The surface this binder covers on peptidyl-prolyl cis-trans isomerase C is built from strands, loops and a short stretch of helix. It mixes oily side chains, including methionine, leucine, proline and phenylalanine, with polar and charged ones.

The target's sequence is: MADEVHCAHILVKTQKDANHLKERVLAGEDFGALAGEFSSCPSREHGGDLGWFGRGQMVKPFENAAFKAEPGEVCVCRTQFGWHVIKVLEKR

The binder, a helical miniprotein of 65 residues, starts as: GRSREARAALRMLRPQFRYLARRLGLSRRAARRLWRRFERESRSEEEAFEGFERLIREMEREAAR

Predicted starting complex, target first:
Amino acid sequence: MADEVHCAHILVKTQKDANHLKERVLAGEDFGALAGEFSSCPSREHGGDLGWFGRGQMVKPFENAAFKAEPGEVCVCRTQFGWHVIKVLEKR
Amino acid sequence: GRSREARAALRMLRPQFRYLARRLGLSRRAARRLWRRFERESRSEEEAFEGFERLIREMEREAAR
């Protein structure tokens, strides 16, 4: 079981936009560039990269999605801030 | 006081802050000082997200000293 995850994300207002961005990532578009263009979170300035975090440190729906996903996986979740496209980079 | 929404926003932003502080080479003391001030100033979700961009610039200035 992983204690920490390293992921990047893109925060948008609607599920439709999140799903479209996920499709674009899976089609090979650069995640960091999409984050810089579309994310409403300040992490957009660094490709959406959130660094490493453990359980209890992030809003719960985001944490649950990130810890459930496998490295390399792209998933979508909802939080109070909107819809997140999450790319899990590593676990440790 | 700080709203529930502001606390949730700060929770979302803290890992990003720690990541950036490490990349910029900030000392633990400088990083803690900058985060605490930002936290005190962030009384709403809007203030947290808007203020974080200013915090990034402050971190960059600190790292350049």

All the structures and binding outcomes here are computed, and none is measured. The starting sequence has no reliably predicted position on the target. Each mutant is made from the working design, meaning the best one so far, and every mutation is in the binder.

It is through p.Arg11Met that the binder is first modified, and its predicted affinity rises. The model now places it on the target, with Met11, in the binder's first helix, lying against the target's Gln57 and Met58. Methionine keeps much of arginine's reach but drops the charge, which probably suits a spot beside another methionine. This becomes the working design.

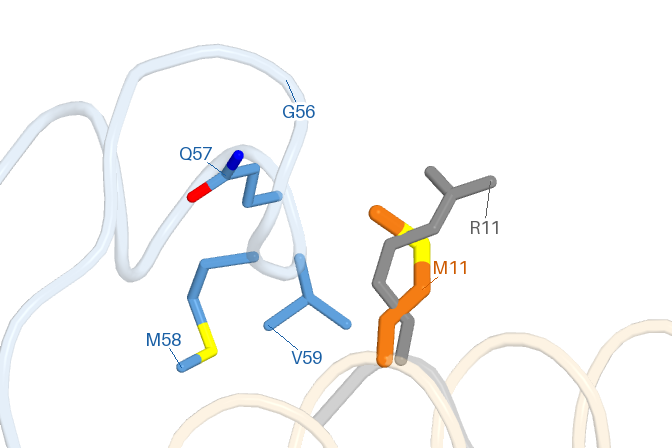
The p.Arg11Met site, with the old side chain in gray, the new one in orange, and target residues Gly56, Gln57, Met58 and Val59 in blue. Each close-up shows one of several predicted models, with close polar atoms joined by dashes; the description keeps to bonds found in a majority of the models.

What p.Pro15Tyr does to predicted binding is weaken it sharply. Pro15, one turn along the helix, rests against the target's Phe53 and Met58, but with tyrosine there the binder has no dependable placement. The large ring may simply not fit. Proline stays.

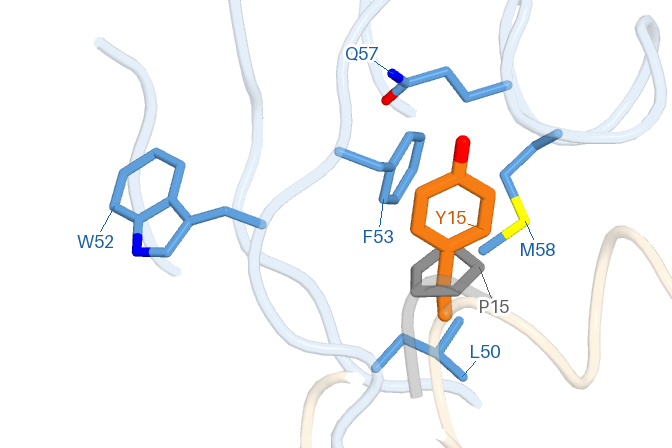
The p.Pro15Tyr site beside target residues Leu50, Trp52, Phe53, Gln57 and Met58.

Applied together, p.Ala8Trp/p.Tyr19Gln are predicted to be very harmful to binding. In the working design's first helix, Ala8 touches the target's Phe81, while Tyr19 hydrogen-bonds to the target's Asp49 and lies against Gly51. The mutant cannot be placed with confidence and is dropped. Crowding by tryptophan is plausible, but the two effects cannot be separated.

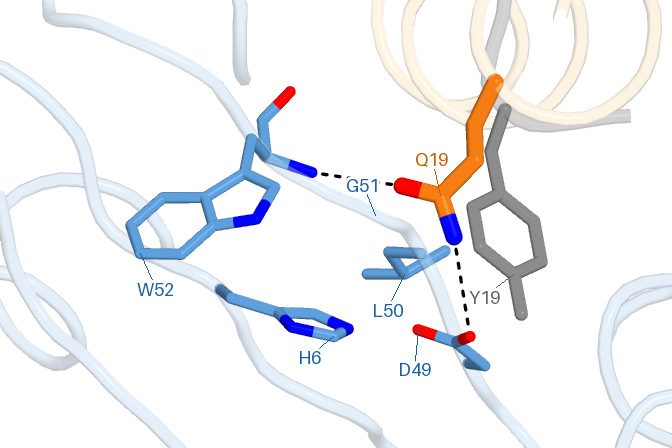
The p.Tyr19Gln site beside target residues Asp49, Leu50, Gly51 and Trp52.

Owing to p.Met12Leu, the modelled complex strengthens. Met12 reaches from the first helix to the target's Met58, Phe62 and His84. Leucine keeps Met58 and trades the others for His9 and Phe81, while the binder's Phe49 picks up the target's Leu11. A branched, less flexible side chain may seat better in this largely hydrophobic patch. Leu12 joins the working design.

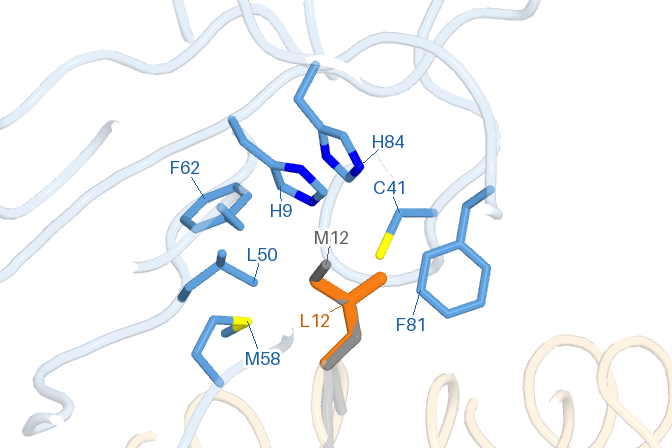
The p.Met12Leu site among target residues including His9, Met58, Phe62, Phe81 and His84.

In this binder, p.Gln16Glu hardly alters predicted binding. From the first helix, both side chains hydrogen-bond to the backbone of the target's Ser43 and touch Ser43 and Leu50. A backbone-to-backbone hydrogen bond with Leu50 disappears, and the binder's Leu12 gains the target's His84. The similar shapes seem to do similar jobs, and glutamine stays.

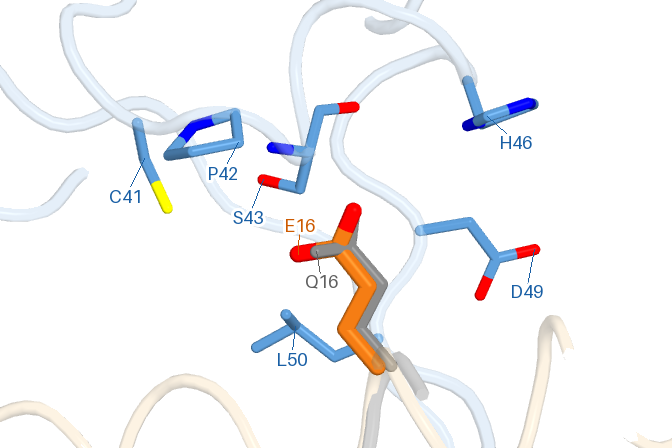
The p.Gln16Glu site near target residues Pro42, Ser43, His46 and Leu50.

The predicted effect of p.Phe52Leu is weaker binding than the working design's. Either side chain meets the target's Pro42 from the third helix, but contacts shift elsewhere. The binder's Gln16 gains contacts along the target's Cys41 to Ser43, while its Leu12, Pro15 and Phe49 lose the target's His9, Phe53 and Leu11, respectively. The smaller residue may let the binder settle at a poorer angle. Phenylalanine is kept.

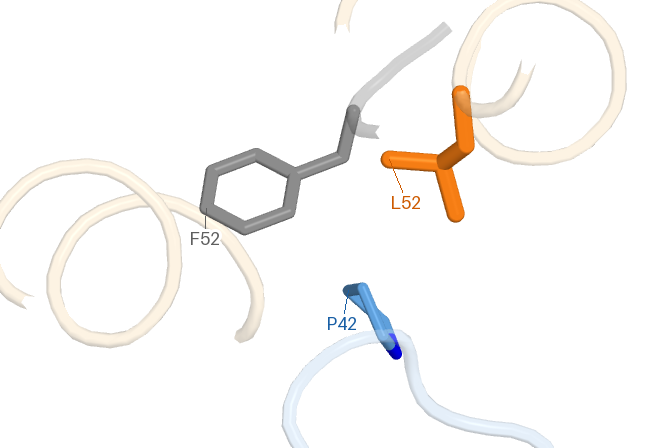
The p.Phe52Leu site beside the target's Pro42.

The binder is next modified through p.Phe49Val/p.Ile56Leu, and its computed affinity falls steeply. Both positions are in the third helix, where Phe49 spans the target's Leu11, Pro42 and Phe81, and Ile56 only grazes the target's His46. The model finds no convincing arrangement for the mutant, which is set aside. Losing the broad aromatic ring is the likelier cause, though neither mutation is tested alone.

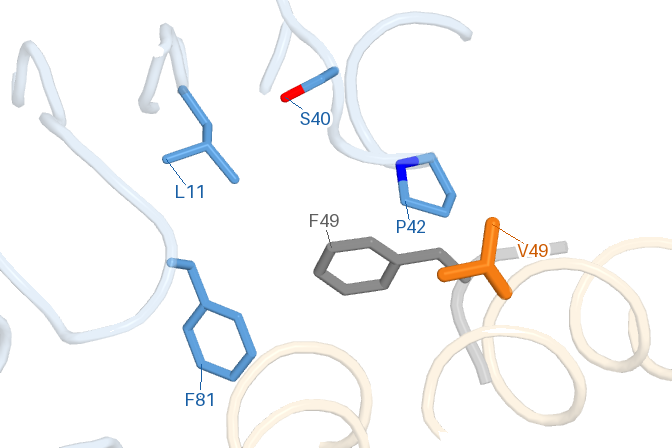
The p.Phe49Val site with target residues Leu11, Ser40, Pro42 and Phe81.

What p.Met11Glu does to modelled binding is weaken it. Methionine now sits against the target's Gln57, Met58 and Val59, whereas glutamate only brushes them, and the binder's Phe49 loses the target's Leu11. With arginine and glutamate both faring worse, this loop appears to prefer a nonpolar partner to either charge. Met11 remains.

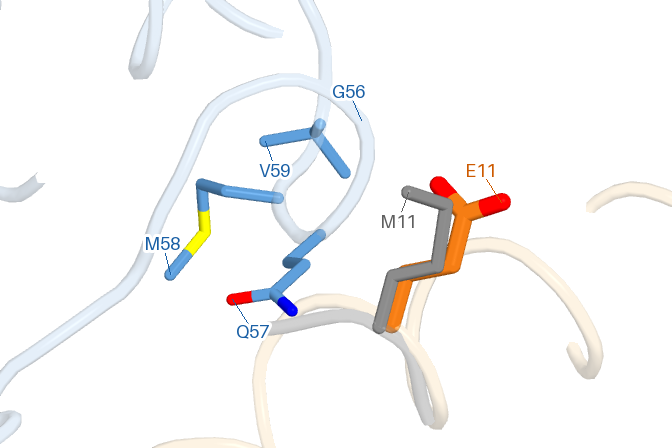
The p.Met11Glu site facing target residues Gly56, Gln57, Met58 and Val59.

Applied to the working design, p.Gln16Arg/p.Phe52Leu is predicted to be strongly detrimental. Beforehand, Gln16 engages the target's Ser43 and Leu50, and Phe52 covers the target's Pro42. Afterwards, the binder's position is uncertain. Since p.Phe52Leu alone does less harm in this same design, the long, positive arginine probably adds to the damage. Neither is kept.

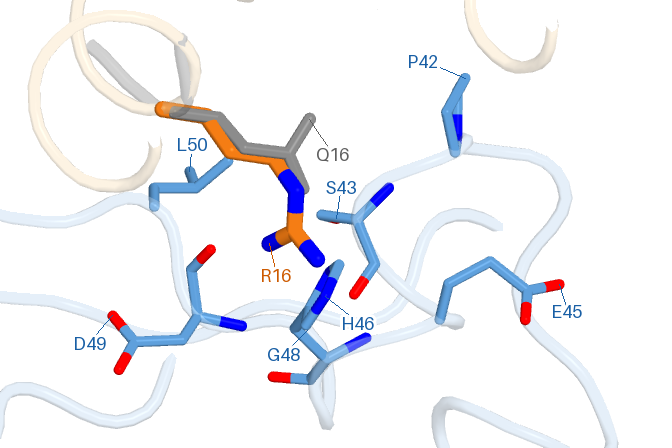
The p.Gln16Arg site, with the mutant laid onto the earlier design's pose, near target residues Ser43, Glu45, His46, Asp49 and Leu50.

With p.Leu20Ile, the modelled complex is about as strong as before. Leu20, in the first helix, leans on the target's His46, and isoleucine only skims it. Loosening this contact seems to cost little, and the working design keeps leucine.

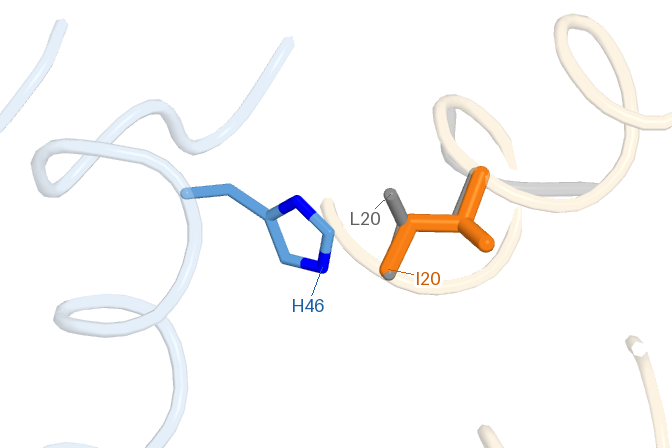
The p.Leu20Ile site beside the target's His46.

In this binder, p.Pro15Val/p.Tyr19Ser greatly boosts predicted binding. Val15 keeps proline's contacts with the target's Phe53 and Met58 and adds Leu50. Ser19 gives up tyrosine's hydrogen bond to the target's Asp49 and only lightly touches Leu50 and Gly51. The binder's Arg23 now forms a salt bridge with that aspartate, while its Leu12 and Gln16 lose the target's His9 and Leu50, respectively.

Valine is compact and restores the backbone NH that proline lacks, which may steady the helix, and serine may clear room for Arg23. The credit cannot be divided between them, and both are carried forward.

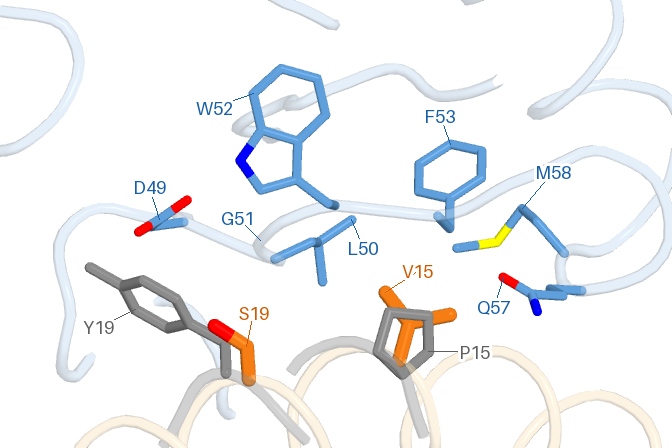
The p.Pro15Val/p.Tyr19Ser sites with target residues including Asp49, Leu50, Gly51, Phe53 and Met58.

The computed effect of p.Gln16Leu is improved binding over the new working design. Gln16 by now engages only the target's Ser43. Leucine forfeits the hydrogen bond to that residue's backbone but lies across Pro42, Ser43 and Leu50, and the wider coverage probably outweighs the loss. Leu16 is adopted.

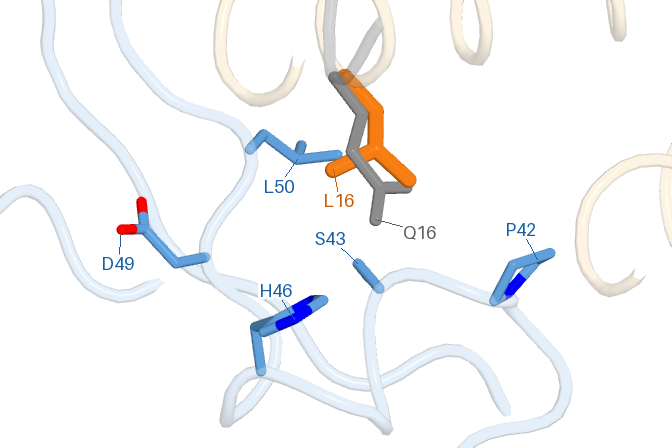
The p.Gln16Leu site with target residues Pro42, Ser43, His46, Asp49 and Leu50.

When the binder is modified through p.Arg23His, its predicted affinity holds roughly steady. The salt bridge from the first helix to the target's Asp49 disappears, and histidine finds no lasting partner. The bridge apparently adds little, as is common for ion pairs exposed to water. Arg23 stays.

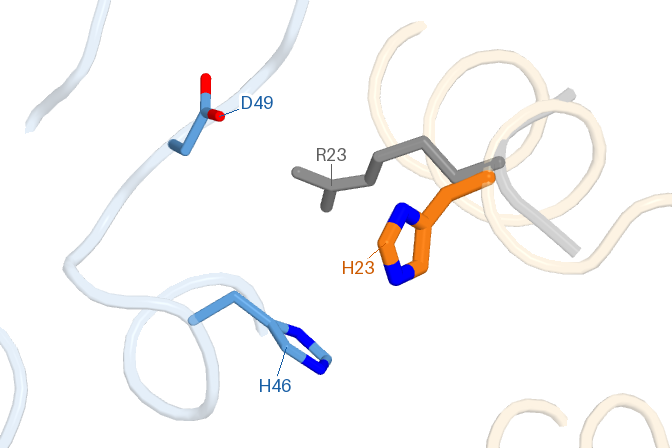
The p.Arg23His site near target residues His46 and Asp49.

What p.Leu16Glu does to predicted binding is leave it much as it is. Glutamate still covers the target's Pro42, Ser43 and Leu50, adds Cys41, and hydrogen-bonds to His9 and Ser43. Elsewhere, the binder's Glu5 and Ser19 gain hydrogen bonds, while its Ala8 and Leu13 lose contacts. These trades may cancel out. Glutamate matches glutamine earlier and leucine here, which suggests that its value depends on its neighbours. Leucine is retained.

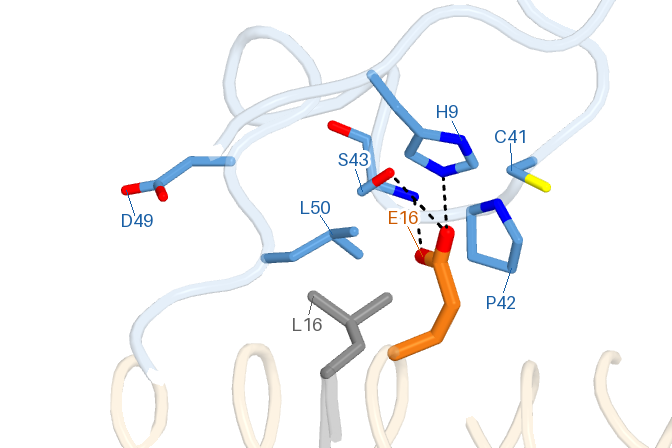
The p.Leu16Glu site among target residues His9, Cys41, Pro42, Ser43, Asp49 and Leu50.

Applied to this binder, p.Glu60Arg is predicted to be about neutral. Glu60, in the third helix, has no consistent contact with the target. Arginine hydrogen-bonds to the target's His46, and the binder's Phe49 gains the target's Leu11. The contacts do not explain why these additions bring no benefit, and the mutation is left out.

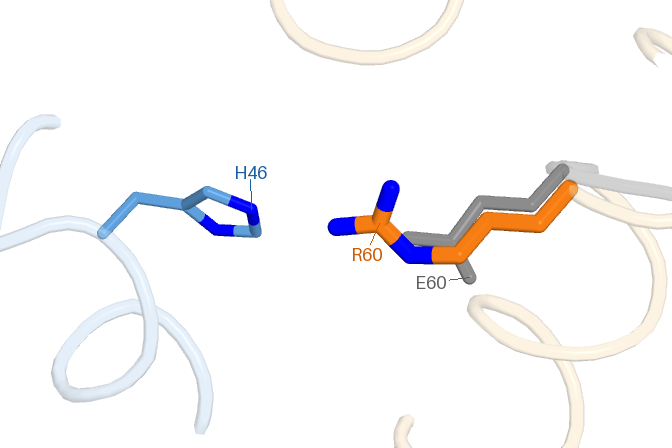
The p.Glu60Arg site beside the target's His46.

Owing to p.Phe52Leu, now made in the updated working design, the modelled complex weakens greatly. Phe52 rests on the target's Pro42, and with leucine the model no longer settles on a position for the binder. Aromatic rings often stack well against proline, which may be why leucine is a poor substitute in both backgrounds. Phe52 stays.

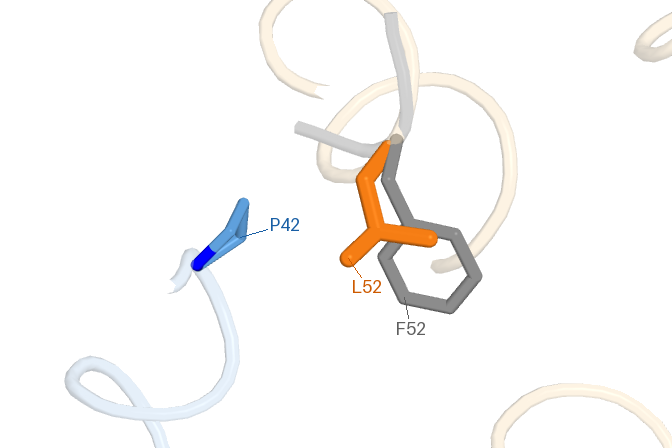
The p.Phe52Leu site with the target's Pro42.

The best design overall carries p.Arg11Met/p.Met12Leu/p.Pro15Val/p.Gln16Leu/p.Tyr19Ser. It is predicted to bind far better than the starting design, and its interface is modelled with confidence.

Its sequence is: GRSREARAALMLLRVLFRSLARRLGLSRRAARRLWRRFERESRSEEEAFEGFERLIREMEREAAR

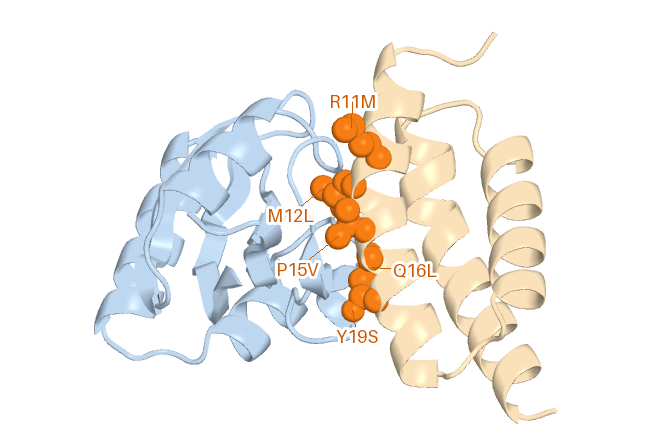
The whole final complex, with the target in pale blue, the binder in pale orange, and side chains that differ from the start as orange spheres.

Against this target, the predictions favor a mostly hydrophobic face shared between two helices. On the binder's first helix, that means methionine at 11 against the target's Gln57 and Met58, leucine at 12 against Leu50, Met58 and Phe81, and a compact valine at 15 against Leu50, Phe53 and Met58, tested only alongside serine at 19. Binder position 16 does best when it spans the target's Pro42, Ser43 and Leu50, which leucine and glutamate can both do. On the third helix, the predictions favor keeping the ring of Phe52 on the target's Pro42 and, less certainly, that of Phe49 on the target's Pro42 and Phe81.

They argue against a charge at binder position 11, tyrosine at 15 and leucine at 52. Tryptophan at 8, arginine at 16 and valine at 49 are also suspect, although each appears only in a double mutant. Polar contacts from positions 23 and 60 make little predicted difference, so the fit of the central side chains deserves attention first.